The binder covered a surface of the Natronomonas PD(D/E)XK endonuclease domain-containing protein formed mainly by its N-terminal helix, where hydrophobic side chains lie among charged ones, and by a neighbouring acidic loop.

Target sequence: MNTKERGDLTEVIAVAELKRYGYTVSTPVGETARYDLLLDTGAEILRIQCKTGWIRDEECLVFKACSTEYNASGHHANRSYEGEVDAFLVRNPDEDGLFFVPVSDAPSREMTLRLNGGAHPQQNAASEYRLDERLPF

Starting 87-residue minibinder: MARSSSRSRRARARRRSRLSAADRRLVRRQVARYLRKYFGRSFNKRAFLKVVLEFRRQLGSDSRAARRIFYVFAEDLFLAFRRRRRR

Every structure here, like every gain, loss or tie, was computed rather than measured. Each round made one substitution in the parent, the best design up to that point.

## Round 1: R67Q

Swapping in R67Q left predicted binding much like the parent's. Binder Arg67, in helix 4, had sat near the like charges of target Arg20 and Arg130, whereas glutamine hydrogen-bonded to target Glu17. Removing the apparent repulsion brought no clear benefit, and arginine stayed.

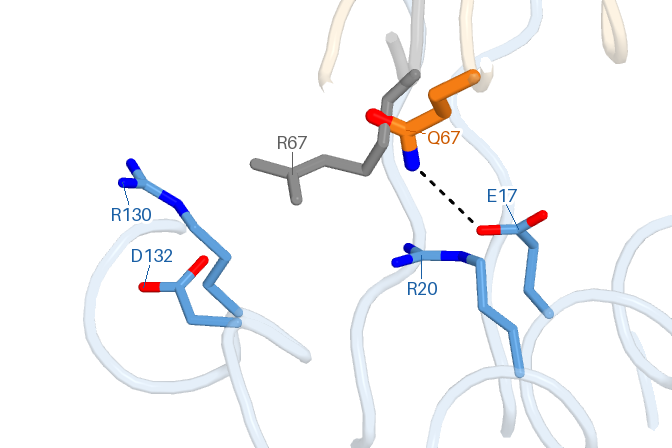
R67Q with target Glu17, Arg20, Arg130 and Asp132, showing the old side chain in gray, the new in orange and target residues in blue. Each close-up shows one of several predicted models, with close polar atoms joined by dashes; the text follows the consensus of the predictions, so the two can differ.

## Round 2: F78S

With F78S made, binding was expected to be better. In helix 4, Phe78 had rested against target Met1 and Glu5, while serine only grazed Met1. Binder Arg82 gained contact with that methionine, and binder Arg85 formed a salt bridge with Glu5, so removing the ring may have let the helix end settle more comfortably. F78S was carried forward.

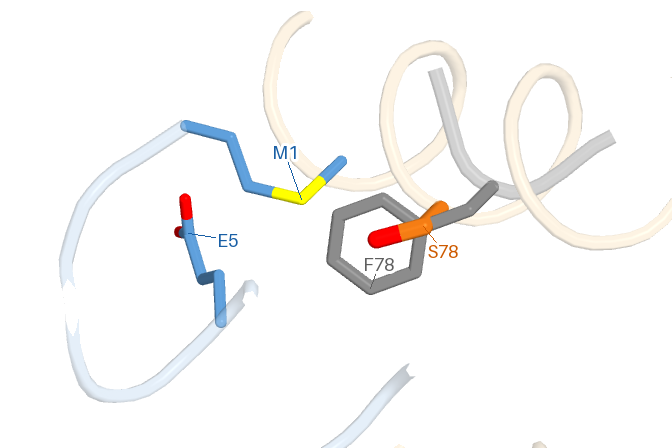
F78S with target Met1 and Glu5.

## Round 3: R67F

Carrying R67F, the binder was predicted to bind far less readily. In this parent, Arg67 formed a salt bridge with target Glu17, which phenylalanine cannot do. The variant could not be placed reliably on the target, leaving its contacts unknown, and it was dropped.

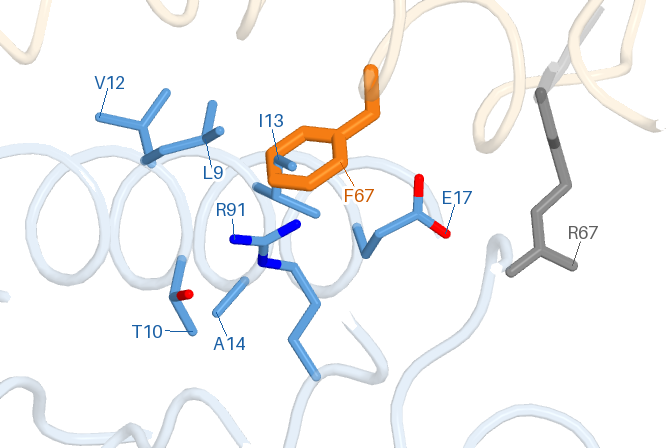
R67F laid onto the parent's pose, with target Leu9, Thr10, Val12, Ile13, Ala14, Glu17 and Arg91.

## Round 4: R18F

The computed affinity conferred by R18F trailed the parent's. Arg18, in helix 1, had paired with Glu95 in the target's acidic loop, but phenylalanine found no lasting partner. The lost salt bridge probably explained the decline, and arginine was retained.

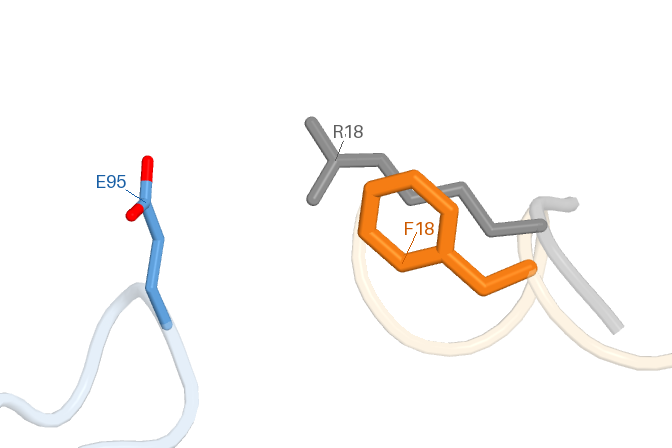
R18F with target Glu95.

## Round 5: L53Y

If L53Y were made, the prediction ran, binding would be severely compromised. Leu53, in helix 3, lay against target Ala16 and Lys19, and tyrosine touched the same pair. These contacts did not explain so large a loss, though the ring may have been too bulky. Leucine stayed.

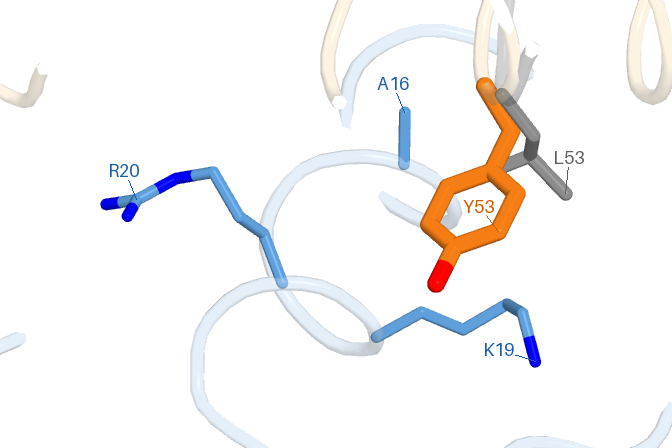
L53Y with target Ala16, Lys19 and Arg20.

## Round 6: F48K

Predicted affinity after F48K was sharply reduced. Phe48, in helix 3, had covered target Leu9 and Val12, and no trustworthy bound arrangement emerged with lysine. A charge was presumably costly to bury against this hydrophobic patch. The parent stood.

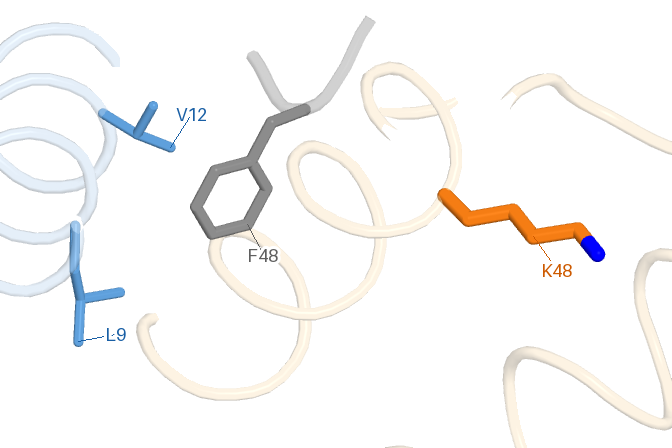
F48K laid onto the parent's pose, with target Leu9 and Val12.

## Round 7: L53F

Swapping in L53F gave a much weaker predicted binder. Phenylalanine kept leucine's contacts with target Ala16 and Lys19 and also reached Val15. Since both aromatic replacements fared badly, ring size or shape seemed a likelier cause than tyrosine's hydroxyl. Leucine was again kept.

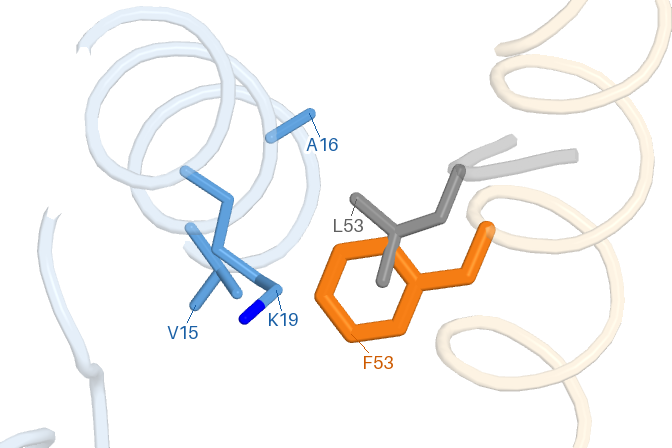
L53F with target Val15, Ala16 and Lys19.

## Round 8: V52M

With V52M made, binding was expected to be poorer. Both side chains met target Val12 from helix 3, but in helix 4, binder Phe70 lost target Ile13 and binder Glu75 lost target Leu9, while binder Ala74 gained Ile13. The longer methionine may have shifted the adjacent helix, and it was not adopted.

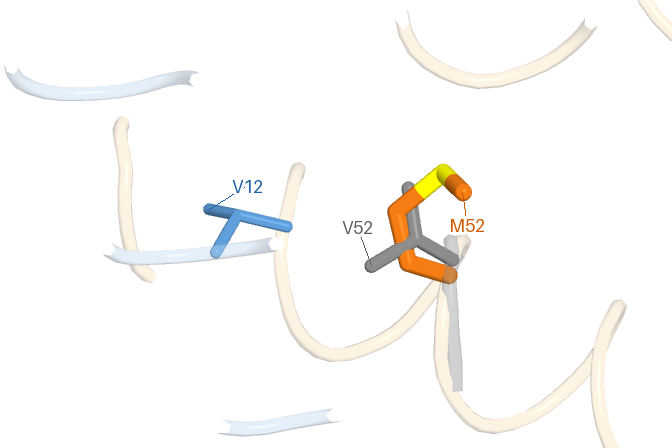
V52M with target Val12.

## Round 9: Y71D

Bearing Y71D, the binder was modelled as binding far less readily. Tyr71, in helix 4, had lain against target Ile13 and Asp96 and hydrogen-bonded to the Gly97 backbone. Aspartate kept only the Asp96 contact, putting two acids together. Lost packing, the lost bond and repulsion could all have contributed, and tyrosine remained.

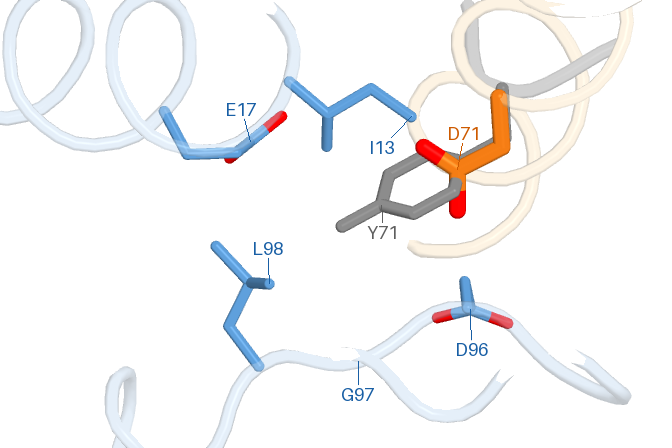
Y71D with target Ile13, Glu17, Asp96, Gly97 and Leu98.

## Round 10: R82S

The predicted affinity conferred by R82S far exceeded the parent's. Arg82, late in helix 4, had pressed against target Met1 and Glu5 and formed a salt bridge with the latter. Serine simply hydrogen-bonded to Glu5, and the binder's own Met1 gained contact with target Trp54. A small polar residue apparently fitted better beside the target's N-terminus. R82S joined F78S in the parent.

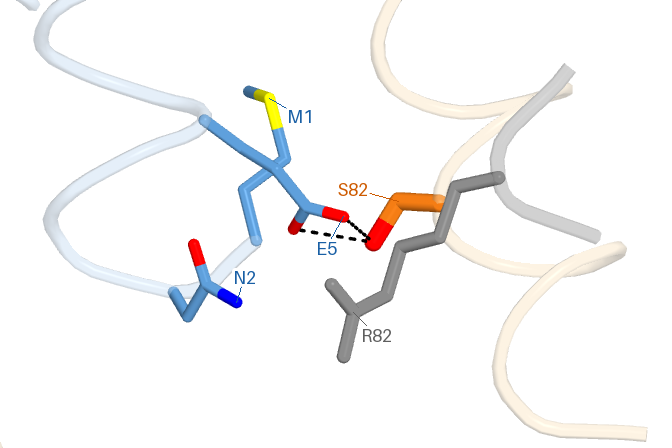
R82S with target Met1, Asn2 and Glu5.

## Round 11: M1Y

Making M1Y left predicted binding essentially untouched. At the binder's N-terminus, tyrosine gave up methionine's contact with target Trp54 and found no stable replacement. That contact seemed dispensable, although new polar contacts elsewhere may have compensated. Methionine stayed.

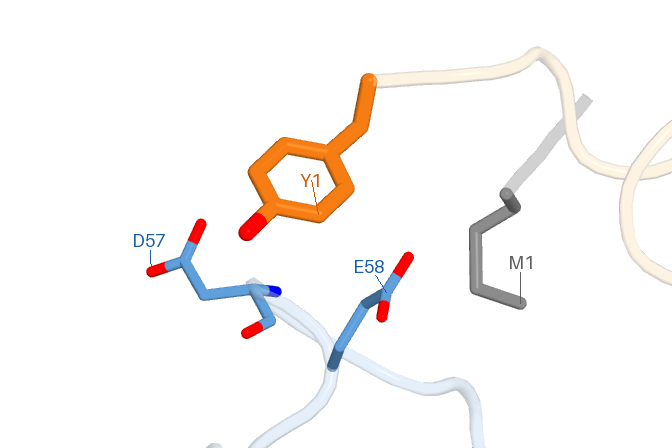
M1Y, with the parent laid onto the new pose, beside target Asp57 and Glu58.

## Round 12: F48P

Computed affinity after F48P was greatly reduced. Phe48 had spanned target Asp8, Leu9 and Val12, while proline hardly reached Val12. Besides surrendering that packing, proline may have distorted helix 3, since it lacks the backbone amide hydrogen that helices use. It was discarded.

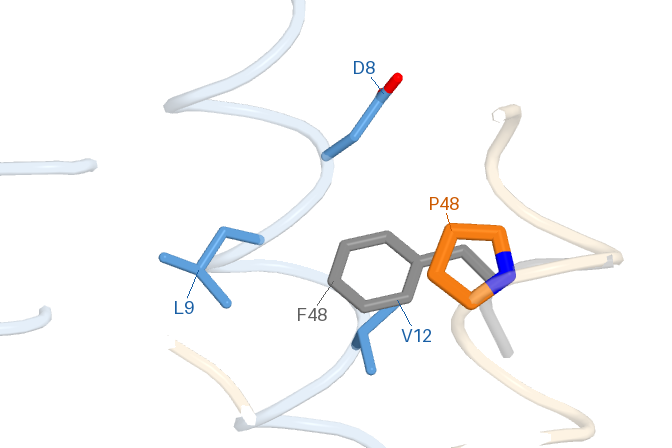
F48P with target Asp8, Leu9 and Val12.

## Round 13: R85E

Swapping in R85E produced a design predicted to bind about as well as the parent. Arg85, near the end of helix 4, had formed a salt bridge with target Glu5, whereas glutamate made no persistent contact. This peripheral pairing apparently added little, and the parent was unchanged.

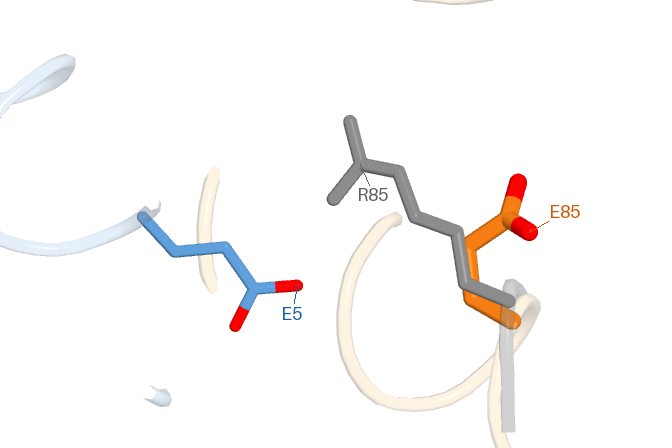
R85E with target Glu5.

## Round 14: S82Q

With S82Q made, binding was expected to be poorer. Glutamine traded serine's hydrogen bond to target Glu5 for one to the backbone of target Met1, and leaned on both residues. Like arginine, it touched more yet fared worse, suggesting that a short side chain suited this position. Serine was kept.

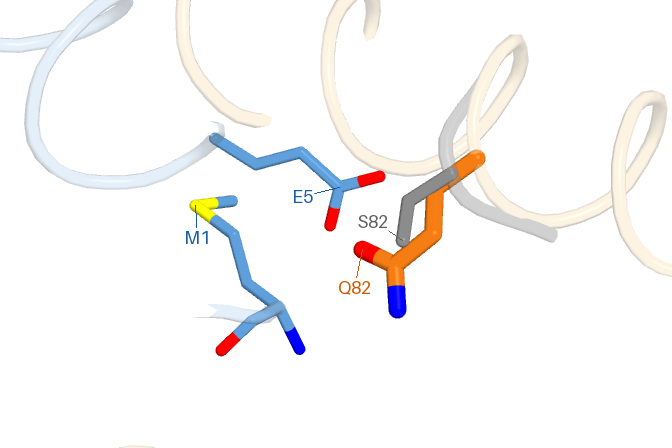
S82Q with target Met1 and Glu5.

## Round 15: R67H

Carrying R67H, the binder was predicted to bind much as before. Arg67 now formed salt bridges with target Glu17 and Asp132 while lying against the positive Arg20. Histidine hydrogen-bonded to Glu17, so lost attraction may have been offset by reduced repulsion. Arginine remained.

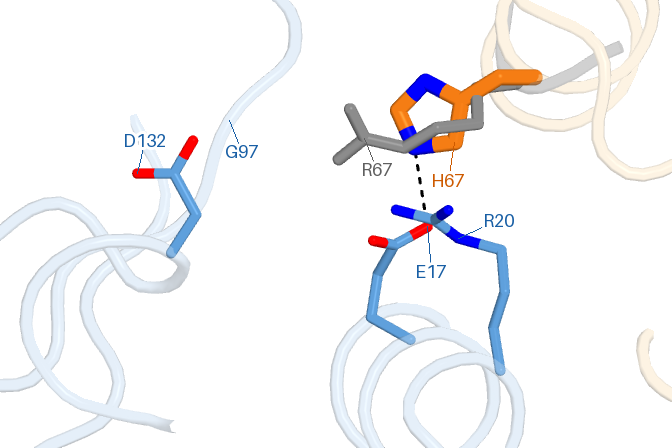
R67H with target Glu17, Arg20, Gly97 and Asp132.

## Round 16: R67L

The modelled affinity conferred by R67L fell far short of the parent's. Leucine could not replace arginine's salt bridges to target Glu17 and Asp132, and the variant had no dependable placement. As with phenylalanine, a hydrophobic side chain seemed ill suited to these charged surroundings, and it was dropped.

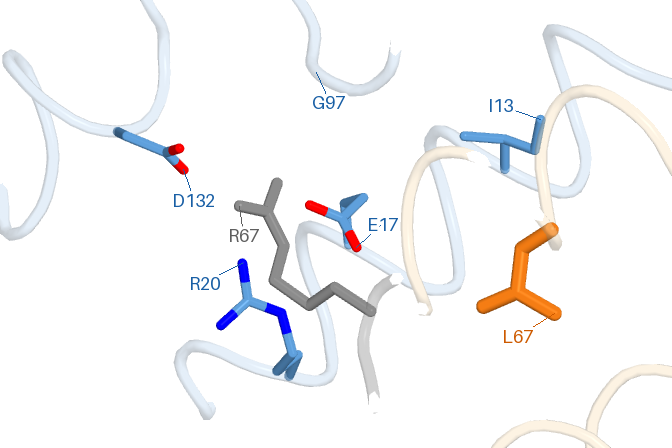
R67L laid onto the parent's pose, with target Ile13, Glu17, Arg20, Gly97 and Asp132.

## Round 17: R67E

If R67E were made, binding was expected to be largely unaffected. Glutamate reversed arginine's relationships, pairing with target Arg20 while sitting near the like charge of target Glu17. This mixed patch apparently offered a partner to either charge. The parent was retained.

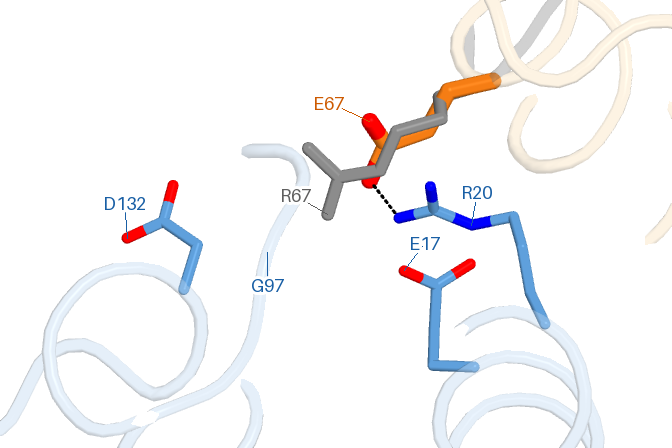
R67E with target Glu17, Arg20, Gly97 and Asp132.

## The resulting design

The best design overall was F78S/R82S, predicted to bind far better than the start, with a confidently modelled interface.

Final sequence: MARSSSRSRRARARRRSRLSAADRRLVRRQVARYLRKYFGRSFNKRAFLKVVLEFRRQLGSDSRAARRIFYVFAEDLSLAFSRRRRR

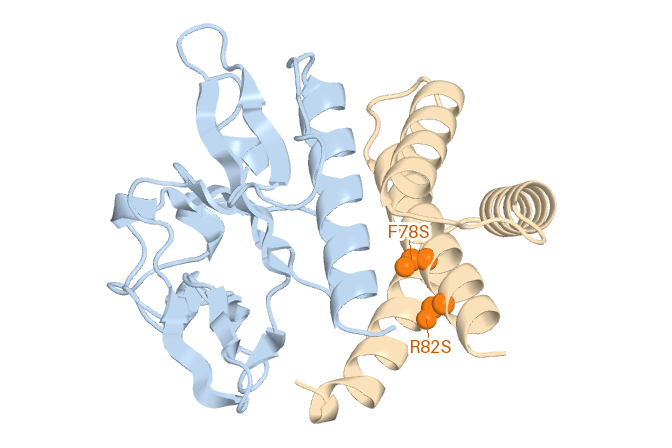
The final complex, with the target pale blue, the binder pale orange and the F78S/R82S side chains as orange spheres.

## What this target wanted

The predictions favored a hydrophobic core along the target's N-terminal helix. Binder Phe48 covered target Leu9 and Val12, and binder Tyr71 linked target Ile13 to the acidic loop. Both appeared to need their large rings, although only drastic replacements were tried. Compact aliphatic residues were preferred at binder positions 52 and 53, where valine beat methionine and leucine far outdid both aromatics.

Around that core, the predictions favored polar residues: binder Arg18 facing target Glu95, and a polar or charged side chain of either sign at binder position 67, between target Glu17 and Arg20. Beside target Met1 and Glu5, they favored small serines at binder positions 78 and 82, even though larger residues made more contact. Binder positions 1 and 85 each tolerated the one change tried. On this computed evidence, the things to avoid in a binder were lysine or proline at 48, aspartate at 71, hydrophobic residues at 18 and 67, and extra bulk at 52, 53, 78 and 82.